Designing a nanobody against MsrA

This site on bacterial peptide methionine sulfoxide reductase MsrA mixes nonpolar helical side chains with charged residues and exposed loop backbone. The chemical problem for a binder is to cover such a surface while compensating the polar groups that lose their water. Substitutions in a 113-residue nanobody were tried in succession, each on the best design so far. Nothing was measured experimentally; all structures and binding effects were computed predictions.

Target sequence: MAQKELIVGGGCFWCTEAVFELLRGVSDVESGYANGDVPNPDYRMICGGDTGYAEVIRITYDDEIIDLDTLFDVFFATHNPTTLNRQGADEGTQYRSCICYEDEGTLKAAKRAIERAQADYNDPIVTTLEPLRNYYPAEDYHQDYYRQNPMQGYCNAVIPPKIVKLIEKFSDKVT

Starting nanobody: DVQLVESGGGLVQPGGSLRLSCAASESIFSYSFMAWYRQGPGEQRELVAVIYSDEPLYYADSVKGRFTISRDNAKNMVYLLMSNLRPEDTAVYYCNRLGYRPWGQGTQVTVSS

The two are predicted to dock like this:
């Protein structure tokens, strides 16, 4: 029992990637597109907002080191799951809060995680729980984007507050 | 890739002080999160302190009140001022961008009477 995968969307995948790549027990974080209506999407197509794809990350983790409940707790703590089809200034269905599941166990864990997280939010959590239909990796230049572009204006404005929250709430899980 | 070289370790008596230095091969201005880690004998590497911009963000409970992280972007340096050292602070200390690899060789701190 070593490696498991989880696919989640929490807005711009640069942001979600930057958070999850800091977790002990996570060996890979890949930015991608999930659950859309056209084959072989690229970033330009996704930015149009009419393809059904969510910007997501595919997390590869060792469930002997970090468990699914912790991954979900980090997920809900480091983005706003209460704004339908929006994350901050990023508006569109591609930026929706979502969990793309492949089995009943993940779906049940996600439901429990929403129940735990709701106490932290005055507005209802609107995260979609979606069966995974398709997944495509994003272009190579999107991968590890924050590490490679830490002074890019959007990244520098949006990502550091999420990392601060990760450290404040989950310092024992940060590598 | 920036190269980070740790120095300033050594043998010190309990209650003593040391200042660790981390010299970067290029500008670290753009690296908002810099961190110190340590790894004691037979232990996993642990996060000791994080600095965000010019402000300390995090200290491990075991070092709060005794250690101070700082940085000097003009000199491309990150520092860890360690005071009131204890035997359990004995470790190899590493500097890095938060969550990044590869690791440098580190600097050994040994607290022993």
């Amino acid at each position: 029992m070593a490696q498991k995968e989880l696919i989640v969307g929490g807005g711009c995948f640069w942001c979600t990637e930057a958070v999850f790549e800091l977790l002990r027990g996570v060996s890979d974080v890949e930015s991608g597109y999930a659950n859309g209506d056209v084959p072989n999407p690229d970033y330009r197509m996704i930015c149009g907002g009419d393809t059904g794809y969510a910007e997501v990350i595919r997390i590869t983790y060792d469930d002997e080191i970090i468990d699914l409940d912790t991954l979900f707790d980090v997920f809900f703590a480091t983005h706003n799951p209460t704004t339908l089809n929006r994350q901050g200034a990023d508006e569109g269905t591609q930026y929706r809060s979502c969990i793309c599941y492949e089995d009943e166990g993940t779906l049940k864990a996600a439901k429990r995680a929403i129940e735990r997280a709701q106490a932290d939010y005055n507005d209802p959590i609107v995260t979609t729980l979606e069966p995974l239909r398709n997944y495509y990796p994003a272009e190579d230049y999107h991968q590890d984007y924050y590490r490679q572009n830490p002074m890019q204006g959007y990244c520098n404005a949006v990502i550091p507050p999420k990392i601060v929250k990760l450290i404040e709430k989950f310092s024992d899980k940060v590598t | 890739d920036v190269q980070l070289v740790e120095s300033g370790g050594g043998l010190v008596q309990p209650g003593g002080s040391l200042r660790l230095s981390c010299a970067a091969s290029e500008s670290i201005f753009s690296y908002s999160f810099m961190a110190w880690y340590r790894q004691g004998p037979g232990e996993q590497r642990e996060l000791v302190a994080v600095i965000y911009s010019d402000e300390p963000l995090y200290y491990a409970d075991s070092v709060k009140g005794r250690f101070t992280i700082s940085r000097d972007n003009a000199k491309n340096m990150v520092y860890l001022l360690m005071s009131n050292l204890r035997p359990e602070d004995t470790a190899v200390y590493y500097c890095n961008r938060l969550g990044y690899r590869p690791w440098g060789q580190g600097t050994q701190v040994t607290v022993s009477s």

Numbering runs sequentially along each chain and follows no antibody scheme. In the starting model, binder F33 in CDR1 lay against target P160, I163, V164 and I167, with CDR2 alongside. In CDR3, binder L98 spanned target L22 and I167, while binder R97 and Y100 hydrogen-bonded to the backbone of target R147.

Trial 1 made V50P/G99N. Binder V50 in CDR2 had grazed target I167, and G99 in CDR3 had grazed target L22 and T175. With the starting design as the baseline, the pair sharply lowered predicted affinity. P50 met target I167, and N99 hydrogen-bonded to target E21 and R147, but binder Y37 and L98 lost their packing against target T175 and I167, respectively. Adding proline and removing glycine both restrict the backbone, which may have spoiled the fit.

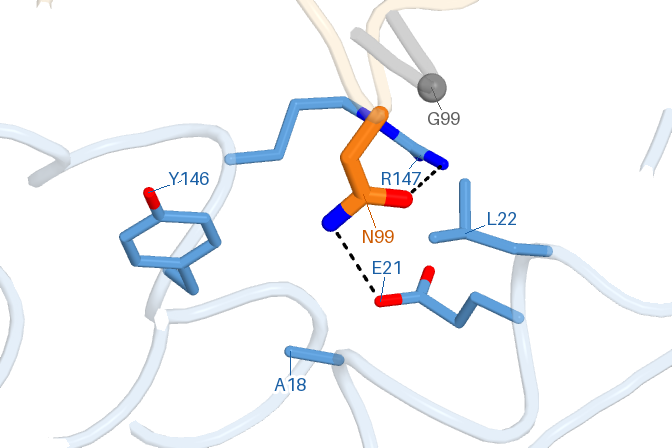
G99N near target E21, L22 and R147, with the old binder laid onto the new pose, the old side chain gray, the new one orange and target residues blue. Only one of the repeated predictions is pictured each time, with dashes for its possible hydrogen bonds; some don't hold up in repeat predictions, and the text doesn't count them.

Trial 2 made L98I, at the leucine touching target L22 and I167. The variant was predicted to underperform the best design so far. Isoleucine kept both partners, and binder V50 gained packing against target I167, so the contacts did not explain the decline.

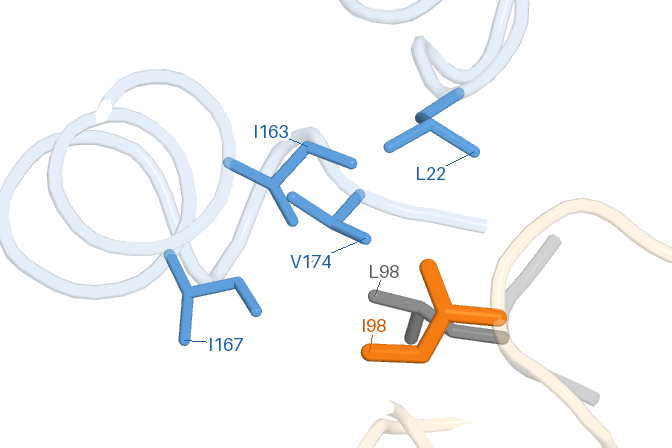
L98I beside target L22, I163, I167 and V174.

Trial 3 made Y52V in CDR2, where tyrosine had rested on target P160 and V164. The direction of predicted binding was downward. Valine held no lasting contact with the target, probably because it was too short to reach the surface the ring had covered.

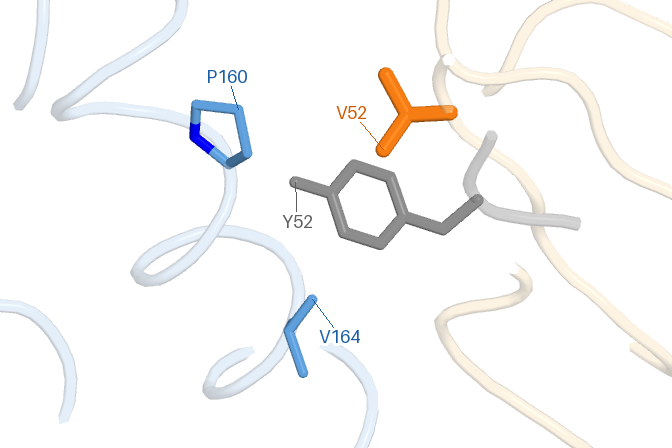
Y52V beside target P160 and V164.

Trial 4 made L98V/R101K in CDR3. The leucine had contacted target L22 and I167, and the arginine had brushed target R147. The variant was modelled as about as good a binder as the best design so far, and was not kept. V98 retained only target L22, and K101 had no stable partner. Gains elsewhere may have compensated: binder V50 packed against target I167, and binder Y58 and G99 hydrogen-bonded to target S171 and T175, respectively.

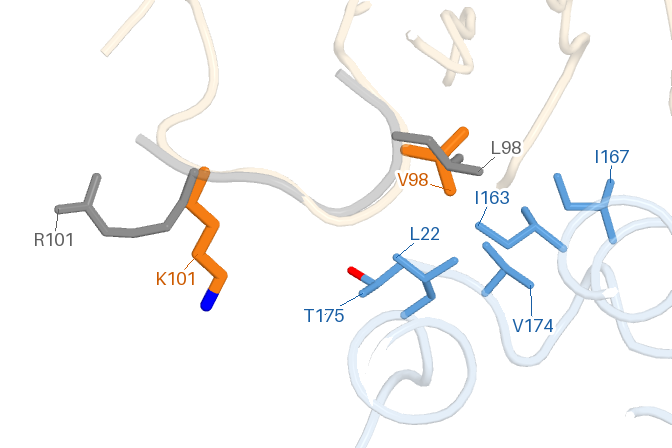
L98V/R101K with target L22, I167 and T175.

Trial 5 made L98W/G99M, replacing the leucine on target L22 and I167 and the glycine beside target L22 and T175. Against the best design so far, this greatly reduced predicted affinity. The binder could not be placed reliably. Two bulky neighbors may have overcrowded CDR3, though neither was tested alone.

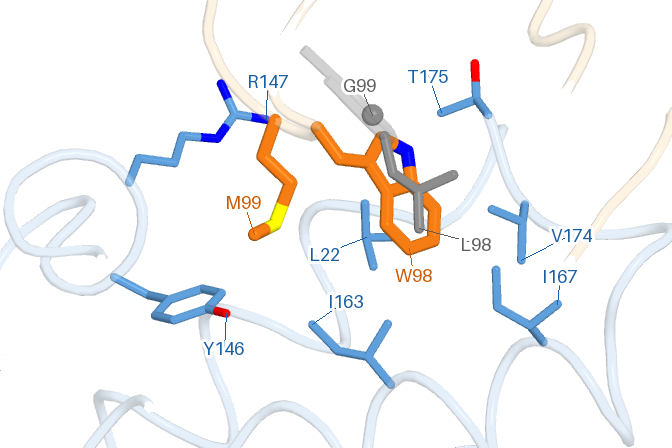
L98W/G99M with target L22, R147, I167 and T175.

Trial 6 made L57Y/R97W/Y100D. L57 in CDR2 had touched target V164 and I167, and the two CDR3 residues had bonded to the backbone of target R147. This binder was predicted to fall far short of the best design so far. Y57 kept only target V164, W97 found no steady partner, and D100 formed a salt bridge with target R147. The charge pair apparently could not make up for the lost backbone bonds and packing.

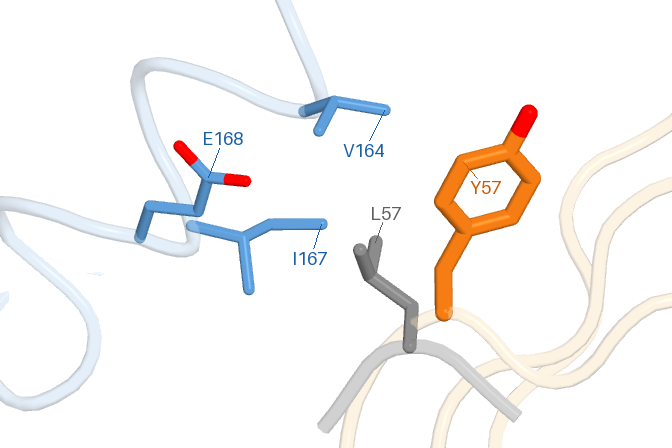
L57Y beside target V164, I167 and E168.

Trial 7 made S53N, at a CDR2 serine with no persistent target contact. Predicted binding moved upward, and the substitution was carried forward. N53 also stayed off the target, while the backbone of framework R45 gained a hydrogen bond to target R24. The effect may have been indirect, but the local contacts offered no explanation.

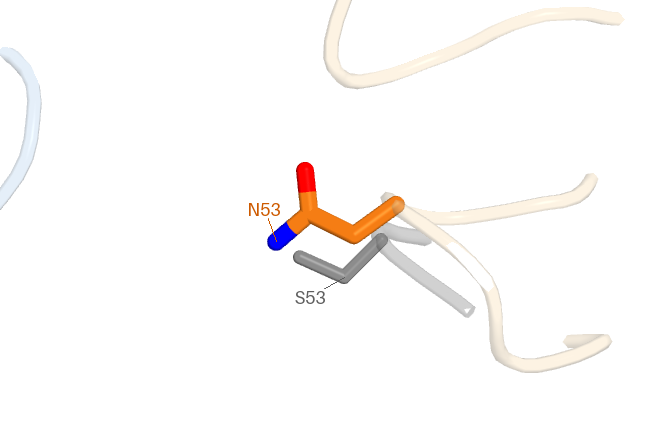
S53N, with no target residue near enough to draw.

Trial 8 made S30K/Y58L/Y100F, one substitution in each CDR. S30 had touched target M151, Y58 target I167 and S171, and Y100 target R147. The variant was a worse predicted binder than the best design so far. All three positions kept their packing, but F100 lacked the hydroxyl to bond to the backbone of target R147, and the bond from binder R45 to target R24 disappeared. Those polar losses may have contributed.

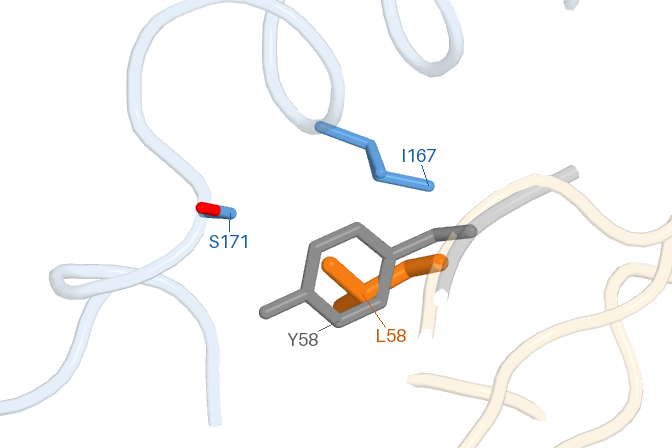
Y58L beside target I167 and S171.

Trial 9 made F33S/Y52P/L98M. F33 had covered target P160, I163 and V164, Y52 target P160, and L98 target L22 and I167. Relative to the best design so far, the set lowered computed affinity steeply. No dependable binding geometry emerged. Removing two aromatic rings probably stripped away much of the nonpolar contact, although the three effects could not be separated.

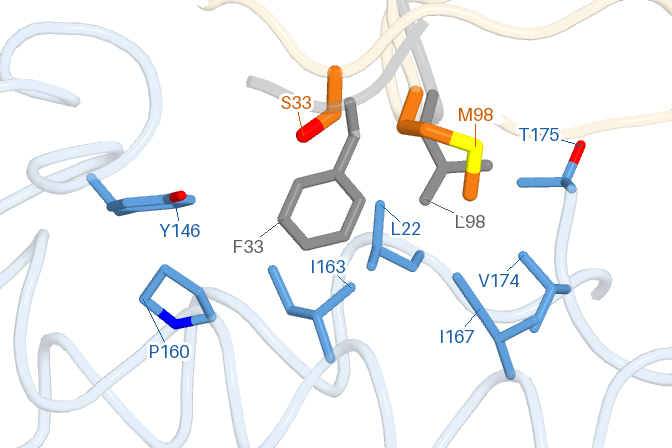
F33S/L98M laid onto the earlier design's pose, near target L22, P160, I163 and I167.

Trial 10 made Y58N, at the ring lying on target I167 and S171. This binder roughly matched the best design so far in predicted binding, and was not adopted. N58 kept target I167, and binder Y52 and L57 picked up target V164 and I167, respectively, while binder Y100 let go of target R147. The gains and losses plausibly cancelled.

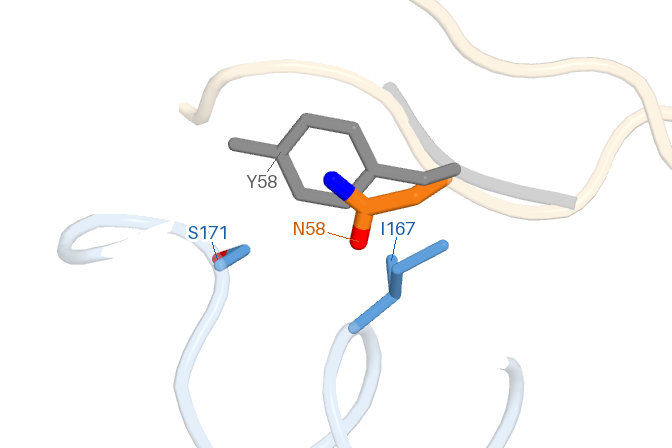
Y58N beside target I167 and S171.

Trial 11 made S30V/Y58Q/Y100E. S30 had contacted target M151, Y58 target I167 and S171, and Y100 target R147. Predicted binding went strongly downward from the best design so far. The modelled complex was too uncertain to read contacts from, so the loss of two tyrosines at once was only a possible cause.

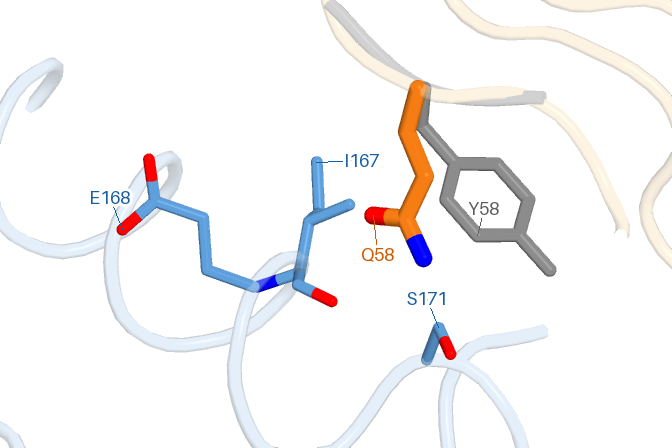
Y58Q laid onto the earlier design's pose, near target I167, E168 and S171.

Trial 12 made Y31G/P56Y, in CDR1 and CDR2, where neither residue had steadily touched the target. The variant was a better predicted binder than the best design so far, and replaced it. Y56 packed against target V164 and E168 and hydrogen-bonded to the latter, while G31 only skimmed target Y146, P150 and M151. Binder Y52 and Y58 gained hydrogen bonds to target N156 and S171, respectively, though binder S30, L57 and Y100 gave up contacts. Tyrosine suits a boundary between nonpolar and acidic surface, which may have helped, but P56Y was not tested alone.

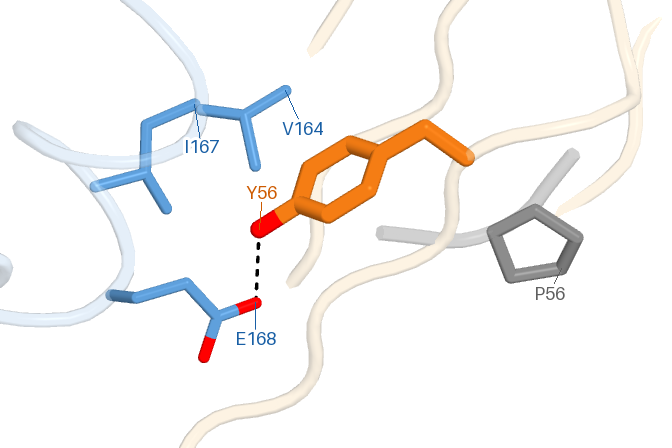
P56Y near target V164, I167 and E168, with the old binder laid onto the new pose.

Trial 13 made G31Y/S32W/Y58W. G31 had skimmed target Y146, P150 and M151, its neighbor S32 had no stable partner, and Y58 had touched target I167 and bonded to target S171. With the best design so far as the baseline, the set raised predicted affinity and was carried forward. The restored Y31 lay on target P150 and M151, W32 brushed target P150, and W58 covered target I167 and S171 without the hydrogen bond. Together, the added rings probably buried more nonpolar surface.

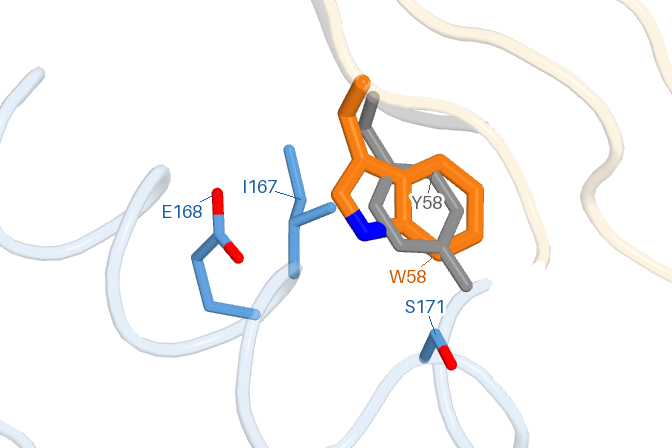
Y58W beside target I167, E168 and S171.

Trial 14 made W32L/R97D/G99Q. W32 had brushed target P150, R97 had bonded to target R147, and the G99 backbone had bonded to target R147 and T175. This binder was predicted to underperform the best design so far. L32 packed against target P150, and Q99 and binder Y100 reached target E21, but the old bonds at 97 and 99 vanished, and binder L98 left target I167 and V174. CDR3 seemed to have settled into a poorer arrangement.

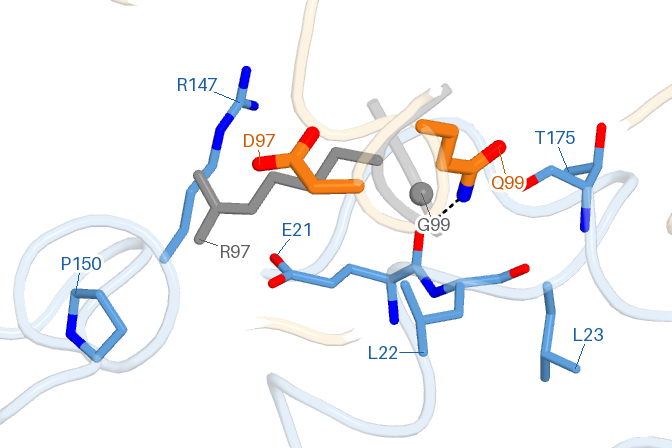
R97D/G99Q with target E21, L22, R147 and T175.

Trial 15 made Y31F/R97Y/L98N. Y31 had covered target P150 and M151, R97 had bonded to target R147, and L98 had sat among target L22, I167 and V174. The direction of predicted binding was steeply downward. The binder shifted, with F31 on target L107, N98 on target T128 and Y97 unpaired. Losing both a nonpolar anchor and a backbone bond probably released CDR3 from its site.

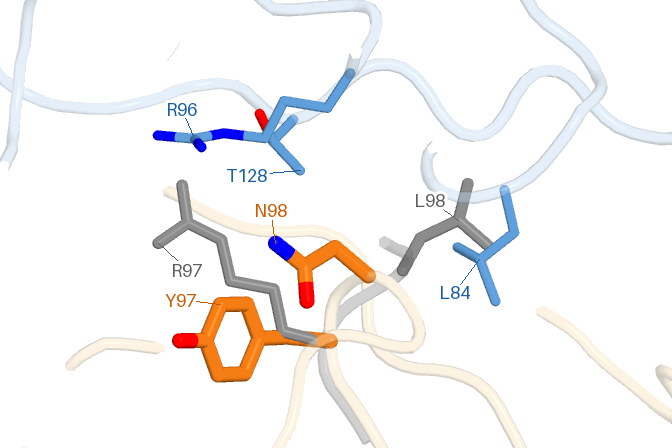
R97Y/L98N near target L84, R96 and T128, with the old binder laid onto the new pose.

Trial 16 made F33Q/V50N. Both residues had touched target I167, and F33 had also covered target P160, I163 and V164. The variant was a far worse predicted binder than the best design so far. Its placement was unreliable, plausibly because two amides would have to shed water against side chains offering no hydrogen bonds.

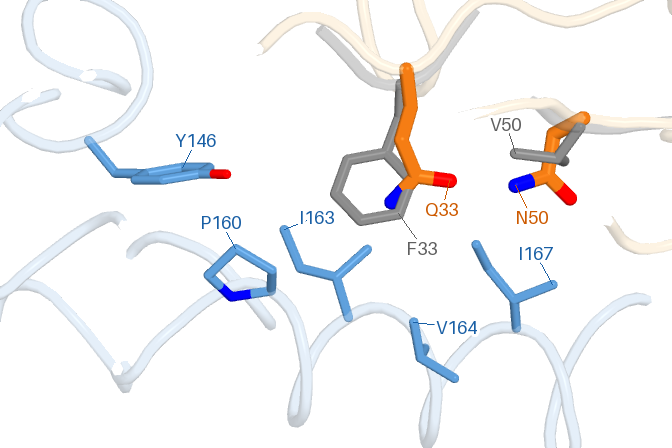
F33Q/V50N laid onto the earlier design's pose, near target P160, I163, V164 and I167.

Trial 17 made L98S, at the leucine among target L22, I167 and V174. Compared with the best design so far, this one substitution greatly lowered predicted affinity. No well-defined complex was obtained. Serine was probably too small and polar to fill this nonpolar patch.

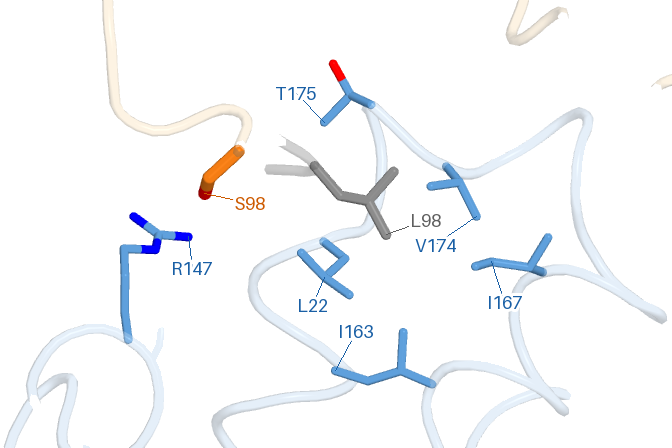
L98S laid onto the earlier design's pose, near target L22, I167 and V174.

Trial 18 made F33Y/Y52R. F33 had covered target P160, I163, V164 and I167, and Y52 had touched target P160 and bonded to target N156. This binder was predicted to trail the best design so far by a wide margin. Y33 bonded to the backbone of target P160 but packed only against target I163 and I167. R52 lost the bond to target N156, and binder V50 left target I167. The added hydroxyl and charge may have disturbed a close nonpolar fit.

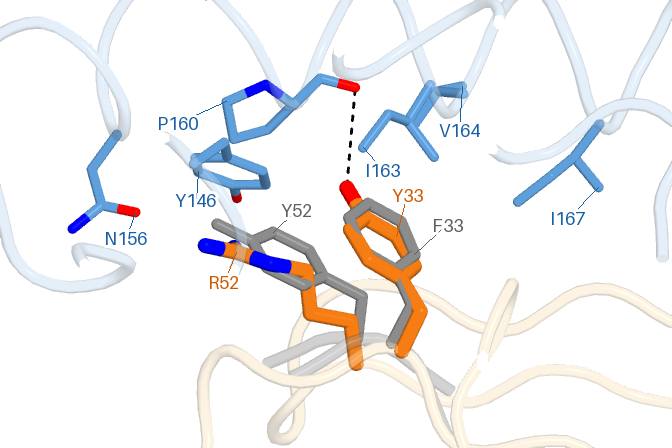
F33Y/Y52R with target N156, P160, I163, V164 and I167.

The best design overall came from trial 13. It differed from the start by S32W/S53N/P56Y/Y58W and was predicted to bind far better, with a confidently modelled interface.

Final nanobody: DVQLVESGGGLVQPGGSLRLSCAASESIFSYWFMAWYRQGPGEQRELVAVIYNDEYLWYADSVKGRFTISRDNAKNMVYLLMSNLRPEDTAVYYCNRLGYRPWGQGTQVTVSS

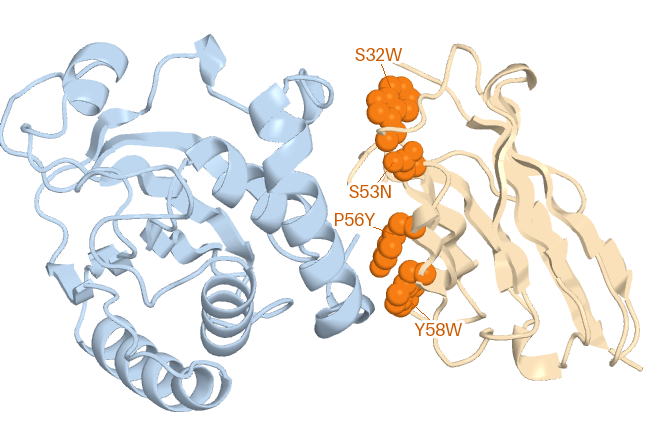
The whole final complex, with the target pale blue, the binder pale orange and side chains that differ from the start as orange spheres.

The predictions favored a nonpolar center: binder F33 over target P160, I163, V164 and I167, binder V50 beside it, and binder L98 among target L22, I167 and V174. Around that center they favored aromatic residues, with Y31 on target P150 and M151, W58 on target I167 and S171, and Y52 and Y56 combining packing with hydrogen bonds to target N156 and E168, respectively. Binder R97, G99 and framework Y37 supplied hydrogen bonds around target R147 and T175, and N53 helped without a direct contact.

The clearest substitutions to avoid were serine or isoleucine at binder position 98 and valine at 52, each of which weakened predicted binding alone. Valine at 98 was tolerated alongside R101K, and position 58 accepted asparagine. Every variant that made position 33 more polar or replaced R97 or G99 was also predicted to bind worse, but those substitutions always came with others, so the case against each was less certain.